The starting design was a 64-residue minibinder, modelled with two helices lying against a DUF3783 domain-containing protein from Candidatus Egerieicola.

Target: MKARIVRQKRALLWGVDPAGEPAVSTIGICDRLGIVCRLPGKEGWTERVETLLDTPDTQGCPWEQPPLLLLSGLTDAELDDLLAQLRGAKAVWPYKAVVTPYNRSWSLEKLYRELEQEHRAVTGGGNEE

Starting binder: QEEREELRDAYQDSIFLFRFFAIYRRRGDGEPETPEERRERARMIRRMEKYRRRARDLRRRLRQ

The predicted pose of the binder on its target:
């Protein structure tokens, strides 16, 4: 059954310690903005993105690969506002993504692998300085 | 100094989001697309273009 929570803003915080950064700062900002945070444990890696966004979970899964911030239900203005606040708080998220009809049924692993492929092209093409 | 670091961070955000939304530009392997999916792809492409423009502007400011 598709979710009945219309307009609910959610953030999936993958690959971080829930008691460390950038998670603590991100959770605080999201709370102020009305964005519900999900921090799935390691078993979330093979779960569908939409399931993870609907499942309360604060276990977290710290890992040594780049962490991912996945956002759902935000307008363009809300996305810009969130990103600006994260920058002000120095909450660094190397990978960022938005839930879409294309990727909501993907596993978290599939979404992450797609981002890895795109990220390699970017980092190979330009070192900022 | 601190302003330049903030500018660099904003540039990094814009580049990452540009690349993320660009994924939806390259769809072409035969996957069917509903009208809802088409509307969302168009929205993602608009976001892609927004972050491309922002990144270009930020890069220009960083080189000044």
């Amino acid at each position: 059954m598709k979710a009945r929570i219309v307009r609910q803003k959610r953030a999936l915080l993958w690959g971080v310690d829930p008691a460390g950064e950038p998670a603590v700062s991100t959770i605080g900002i999201c709370d102020r903005l009305g964005i519900v945070c999900r921090l799935p444990g390691k078993e979330g890696w093979t779960e569908r993105v939409e399931t993870l966004l609907d499942t309360p979970d604060t276990q977290g899964c710290p890992w040594e690969q780049p962490p991912l911030l996945l956002l759902s239900g935000l307008t363009d203005a809300e996305l810009d506002d969130l990103l600006a606040q994260l920058r002000g708080a120095k909450a660094v998220w190397p990978y960022k993504a938005v839930v879409t009809p294309y990727n909501r049924s993907w596993s978290l692993e599939k979404l992450y692998r797609e981002l890895e492929q795109e990220h390699r092209a970017v980092t190979g093409g330009g070192n900022e300085e | 100094q601190e302003e330049r670091e903030e500018l660099r961070d904003a540039y990094q955000d814009s580049i990452f989001l540009f690349r993320f939304f660009a994924i939806y530009r390259r769809r072409g392997d035969g996957e069917p697309e509903t009208p809802e999916e088409r509307r969302e792809r168009a929205r993602m492409i608009r976001r892609m273009e927004k972050y491309r423009r922002r990144a270009r502007d930020l890069r220009r400011r960083l080189r000044q």

All structures and binding outcomes here were computed, and none was measured. Residues numbered above 64 belong to the target, and every mutation is in the binder.

The binder's first helix ran from the target's Arg87 and Lys96, which paired with Asp13, across a hydrophobic patch at Leu83, Ala97 and Val98, to a loop carrying Tyr102. Its second helix presented Arg47, Lys50 and Arg54 to the target's acidic Asp76 and Asp80.

The first mutant was R19D. Arg19, on the first helix, formed a salt bridge with the target's Glu118 and lay against Val122. Versus the starting design, R19D was predicted to bind worse. No reliable pose emerged, but replacing a positive charge with a negative one beside Glu118 plausibly turned attraction into repulsion. The mutation was dropped.

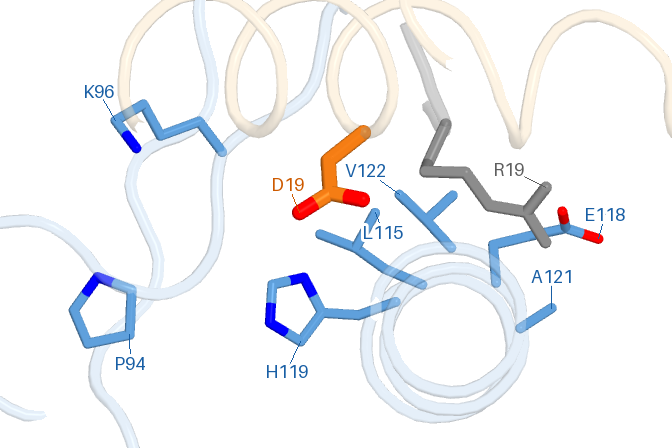
R19D near the target's Glu118, His119 and Val122, with the old side chain gray, the new one orange and target residues blue. The close-ups each come from a single predicted structure, whose polar contacts are dashed; the text follows the consensus of the predictions, so the two can differ.

F20S/I23P changed two more positions on the first helix. Phe20 had rested on the target's Ala97, Val98 and Leu115, and Ile23 on Glu118. A quick pass on F20S/I23P suggested a large gain in predicted binding. The binder shifted, with Ser20 hydrogen-bonding to the backbone of Val98 and Pro23 lying against Tyr102. Asp13 and Phe16 gained contact with Leu83, while Phe16 left His119 for Ala97.

A small hydroxyl side chain can reach a strand's backbone where a bulky ring would hold the helix away, and proline offers a compact nonpolar surface to tyrosine. Either could have encouraged the new seating, and the two were never separated. This mutant became the current lead.

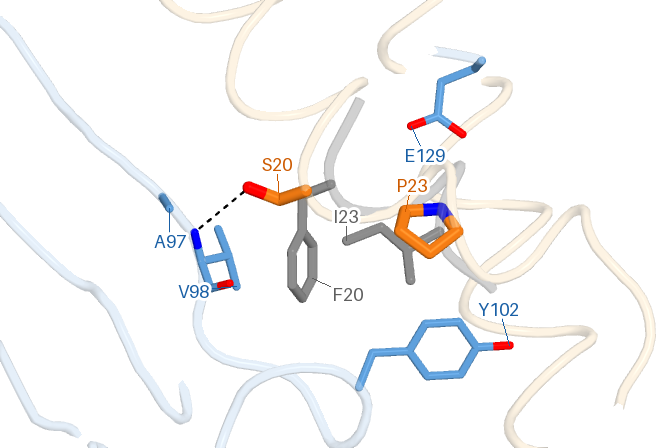
F20S/I23P with the target's Ala97, Val98 and Tyr102, the old binder laid onto the new pose.

R19K was made on this new background, where Arg19 only grazed the target's Glu118 and Val122. The predicted effect of R19K on binding was essentially null. Lys19 brushed the same residues, and Leu17 lost a contact with the target's Leu79. Keeping a positive charge at what was now the rim probably left little to change. Arg19 stayed.

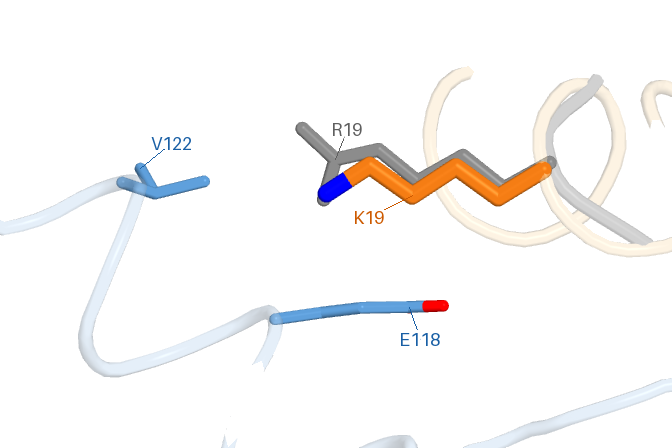
R19K beside the target's Glu118 and Val122.

F16A removed a first-helix ring that lay across the target's Leu83, Lys96 and Ala97. Versus the current lead, F16A was predicted to bind about equally well. Ala16 kept only the Lys96 contact, while Ala10 settled against Arg87. The contacts do not readily explain why losing so much nonpolar surface cost so little. The lead kept Phe16.

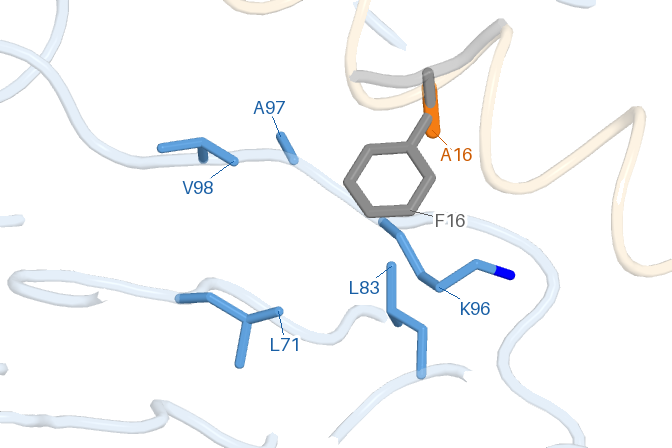
F16A with the target's Leu83, Lys96 and Ala97.

A10Q lengthened a residue early in the first helix that had scarcely reached the target's Arg87. In the predictions, A10Q seemed to help binding. Gln10 lay against Arg87, although Leu17 lost its Leu79 contact. A longer, uncharged polar side chain may cover more of an exposed arginine while remaining comfortable in water. A10Q joined F20S/I23P in the current lead.

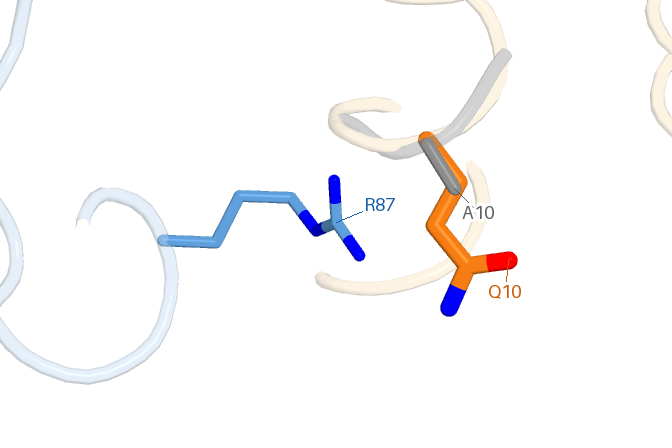
A10Q beside the target's Arg87.

R47L/K50H altered the second helix, where Arg47 and Lys50 both formed salt bridges with the target's Asp76, and Arg47 also packed against it. The computed effect on binding was strongly unfavorable. The mutant had no dependable pose. Leucine is uncharged and histidine mostly so, which suggested that Asp76 needed at least one positive partner here. Neither mutation was kept.

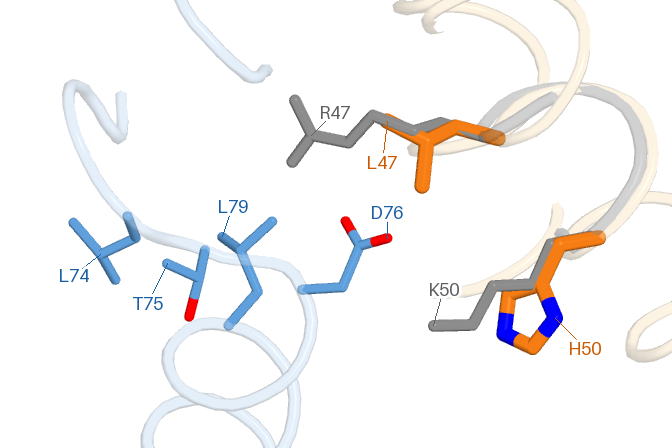
R47L/K50H laid onto the earlier design's pose, near the target's Leu74, Asp76 and Leu79.

K50H was then tried alone, removing the Lys50 bridge to the target's Asp76 while leaving Arg47 in place. Against the current lead, its predicted binding was about the same. His50 made no lasting target contact, and Leu17 regained Leu79. The Lys50 bridge thus looked dispensable, which pointed to R47L, alone or in combination, as the source of the previous loss. The lead was unchanged.

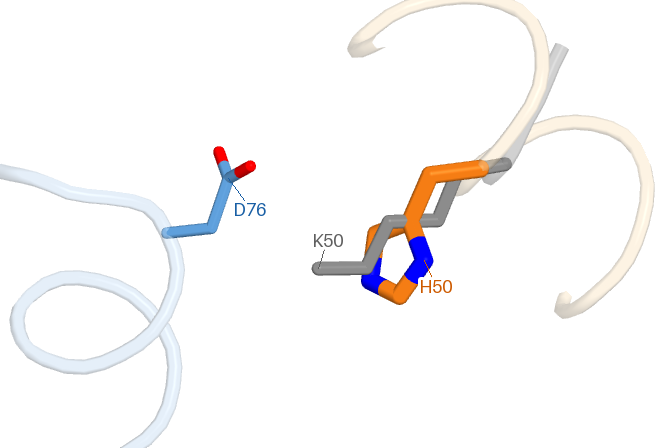
K50H near the target's Asp76.

M44F/R54K also lay on the second helix. Met44 had only skimmed the target's Pro101, and Arg54 had formed a salt bridge with Asp80. On a quick pass, the pair seemed neutral for predicted binding. Phe44 lay on Thr100 and Pro101, while Lys54 hardly reached Asp80. Lys50 picked up a bridge to Asp80, and Tyr51 moved its hydrogen bond there from Asp76. Neighbors may have covered for the lost arginine, or a gain and a loss may have cancelled. The pair was not adopted.

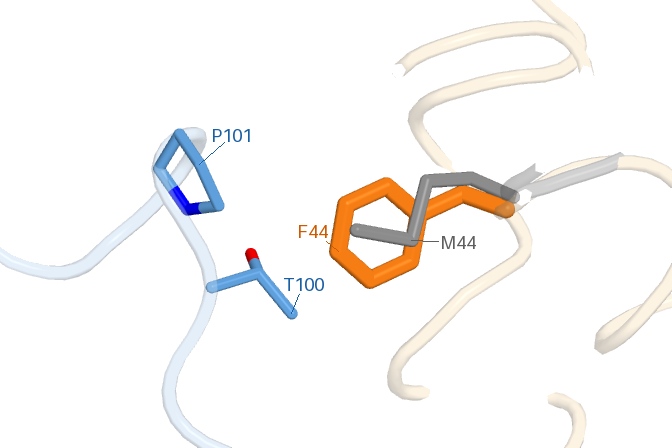
M44F with the target's Thr100 and Pro101.

R26E/K50H combined a charge reversal in the binder's loop, where Arg26 no longer had a steady target partner, with removal of the Lys50 bridge to Asp76. The computed effect on binding was close to null. Neither Glu26 nor His50 held a target contact, and Leu17 again reached Leu79. The result resembled K50H alone, so the charge at position 26 probably mattered little in this pose. The lead stood.

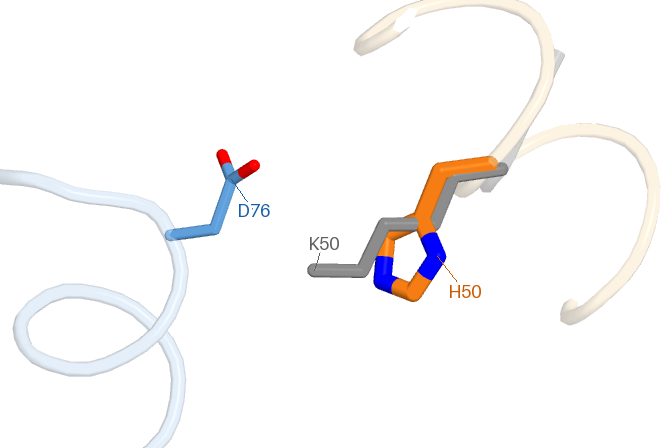
K50H, from the R26E/K50H mutant, near the target's Asp76.

M44F/R47L replaced Met44, at the edge of the target's Pro101, and Arg47, which bridged to Asp76. Versus the current lead, it was predicted to bind far worse. Phe44 touched Thr100 and Arg19 gained Val122, while Leu47 lay against Asp76 with no means of pairing with its charge. Since M44F had been tolerated alongside R54K, the likelier cause was a greasy side chain replacing the carboxylate's partner. Retaining Lys50 did not rescue the mutant, and it was dropped.

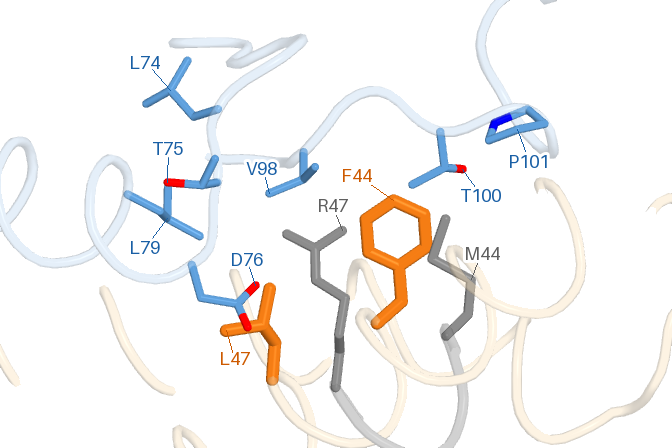
M44F/R47L with the target's Asp76, Leu79, Thr100 and Pro101.

F21M exchanged a first-helix ring that rested on the target's Val98 and Thr100 for a flexible chain. In the predictions, F21M seemed to hurt binding badly. Met21 kept Val98 but not Thr100, and the binder slid, with Phe16 leaving Leu83, Lys96 and Ala97 for His119. Both side chains are hydrophobic, so the broad, rigid shape of phenylalanine was probably what held the helix in position. Phe21 was retained.

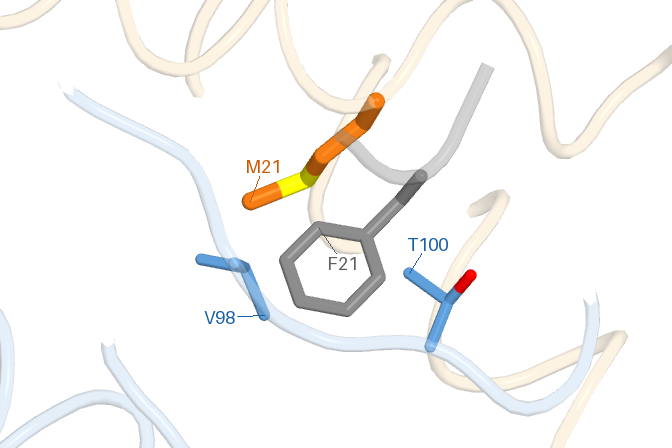
F21M with the target's Val98 and Thr100.

F16A/R47L removed both the ring lying on the target's Leu83, Lys96 and Ala97 and the arginine paired with Asp76. Its predicted effect on binding was heavily unfavorable. Ala16 only brushed Pro94 and Lys96, and Leu47 touched Asp76 without a salt bridge. The pose moved, separating Ser20 from Val98 and Pro23 from Tyr102. F16A had been neutral on the previous lead, so R47L was again the main suspect, though the missing ring may have made slipping easier. The pair was discarded.

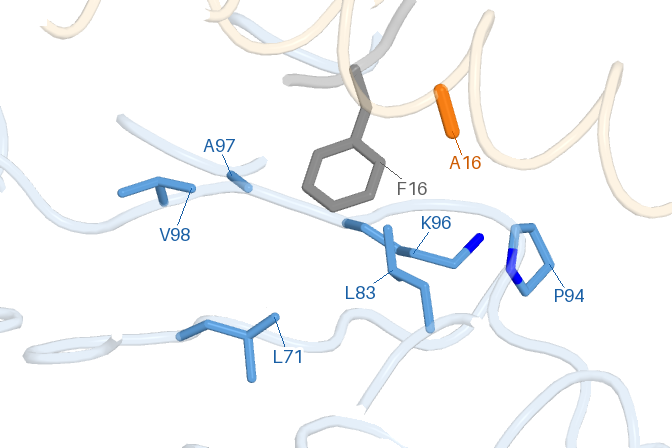
F16A, from the F16A/R47L mutant, with the target's Leu83, Pro94, Lys96 and Ala97.

L17M/R47L changed Leu17, which sat on the target's Leu83, together with the Asp76 partner Arg47. Compared with the current lead, it was predicted to bind much worse. Met17 touched Leu83 and Lys96, and Leu47 touched Asp76 and Leu79, but the binder shifted and both Asp13 and Phe16 came off Leu83. Added nonpolar contact apparently could not replace the salt bridge, although the share due to L17M remained unknown. Neither mutation went forward.

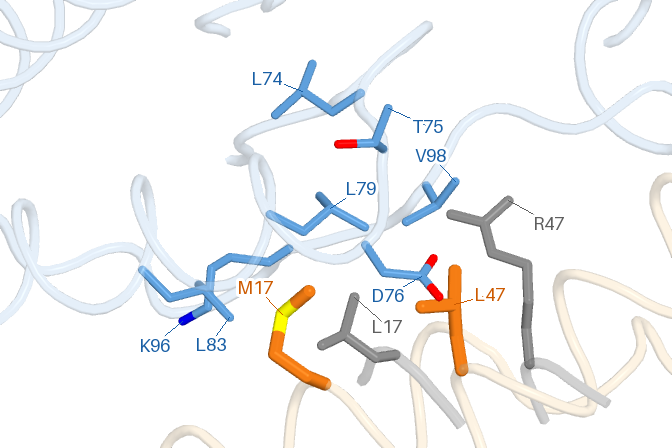
L17M/R47L with the target's Asp76, Leu79, Leu83 and Lys96.

D9A trimmed an acidic first-helix residue that lay against the target's Arg87. A quick pass showed little change in predicted binding. Ala9 still touched Arg87. Asp9 had made no salt bridge there, and the binder's Glu6 and Asp13 already paired with the arginine, so a further acid was probably redundant. The lead kept Asp9.

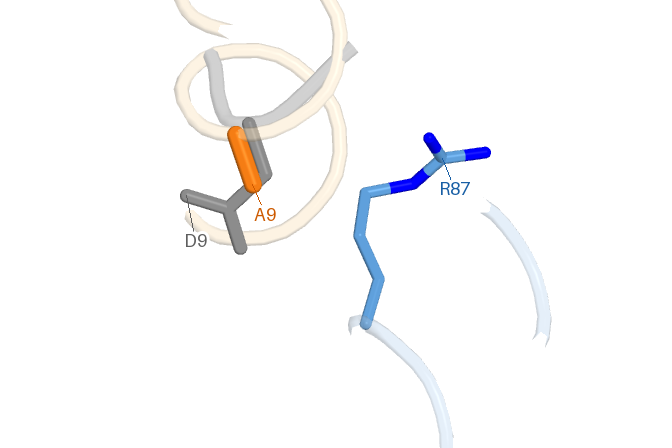
D9A beside the target's Arg87.

R19L/Y51D changed one residue on each helix. Arg19 had light contact with the target's Glu118 and Val122, while Tyr51 lay against Asp76 and hydrogen-bonded to it. The computed effect on binding was sharply unfavorable. No trustworthy pose was found. Asp51 would put a negative charge near Asp76 and Asp80, a plausible source of repulsion, but the loss of positive charge at position 19 could also have contributed. The mutant was set aside.

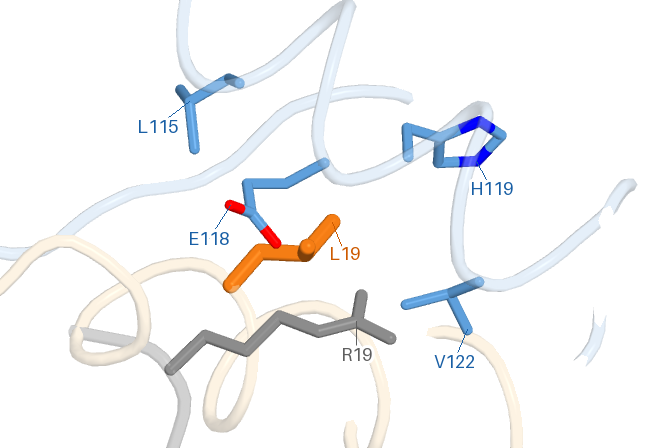
R19L, from the R19L/Y51D mutant, near the target's Glu118 and Val122.

L17F/E40Y introduced two aromatic rings. Leu17 had rested on the target's Leu83, and Glu40, on the second helix, had just reached Pro101. Versus the current lead, the pair was predicted to bind far worse. Phe17 spread across Leu79, Leu83, Lys96, Ala97 and Val98, and Tyr40 lay on Pro101. However, the binder moved, breaking the Glu6 bridge to Arg87 and the Asp13 contact with Leu83, while new bridges formed to Lys90 and Lys96. Extra bulk may have pried the helix from its seat, though neither ring was tested alone. Both were dropped.

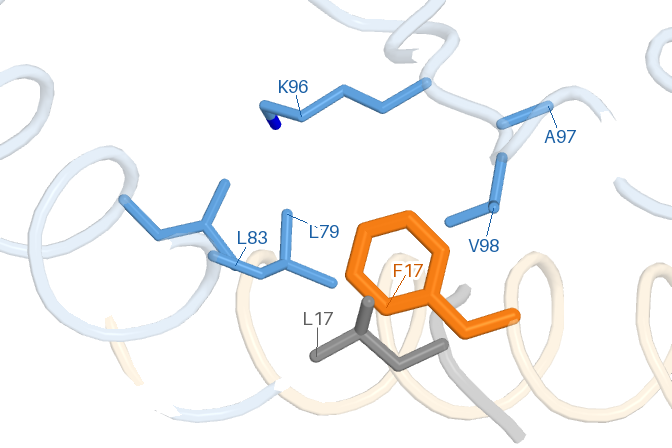
L17F, from the L17F/E40Y mutant, with the target's Leu79, Leu83, Lys96, Ala97 and Val98.

The best design overall was A10Q/F20S/I23P, which had a confidently modelled interface and was predicted to bind far better than the start.

Final binder: QEEREELRDQYQDSIFLFRSFAPYRRRGDGEPETPEERRERARMIRRMEKYRRRARDLRRRLRQ

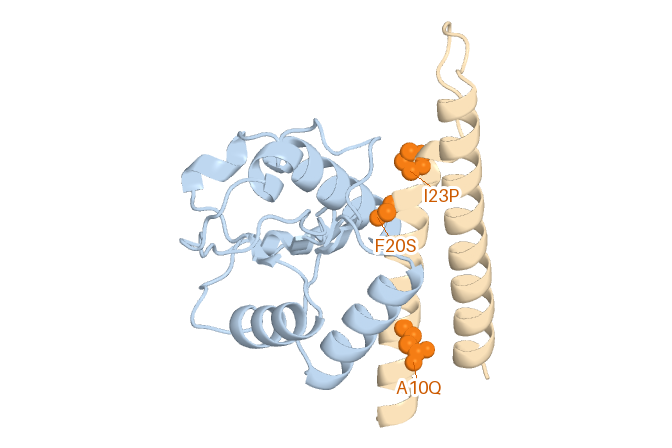
The final complex, with the target pale blue, the binder pale orange and the side chains changed from the start as orange spheres.

For this target, the predictions favored a first helix seated closely along the Lys96 to Val98 strand. Phe21 supplied a rigid ring over Val98 and Thr100, and methionine was a poor substitute. Small Ser20 and compact Pro23, supported only as a pair, met the Val98 backbone and Tyr102. Leu17 covered Leu83, and both replacements there came in mutants that fared much worse, each with a second mutation. Around Arg87, glutamine was preferred to alanine at position 10, flanked by the acidic Glu6 and Asp13, which were never varied.

On the second helix, the predictions favored a positive charge at position 47 facing Asp76, with Tyr51 donating a hydrogen bond nearby. Every mutant carrying Leu47 fell far behind, though that mutation was never made alone. Positions 9, 16, 26, 44, 50 and 54 tolerated the substitutions tried in at least one setting, and position 19 accepted lysine. The changes to avoid appeared to be removing the arginine that partners Asp76, placing acids beside the target's own carboxylates, and adding bulk that gains local contacts while unseating the helix.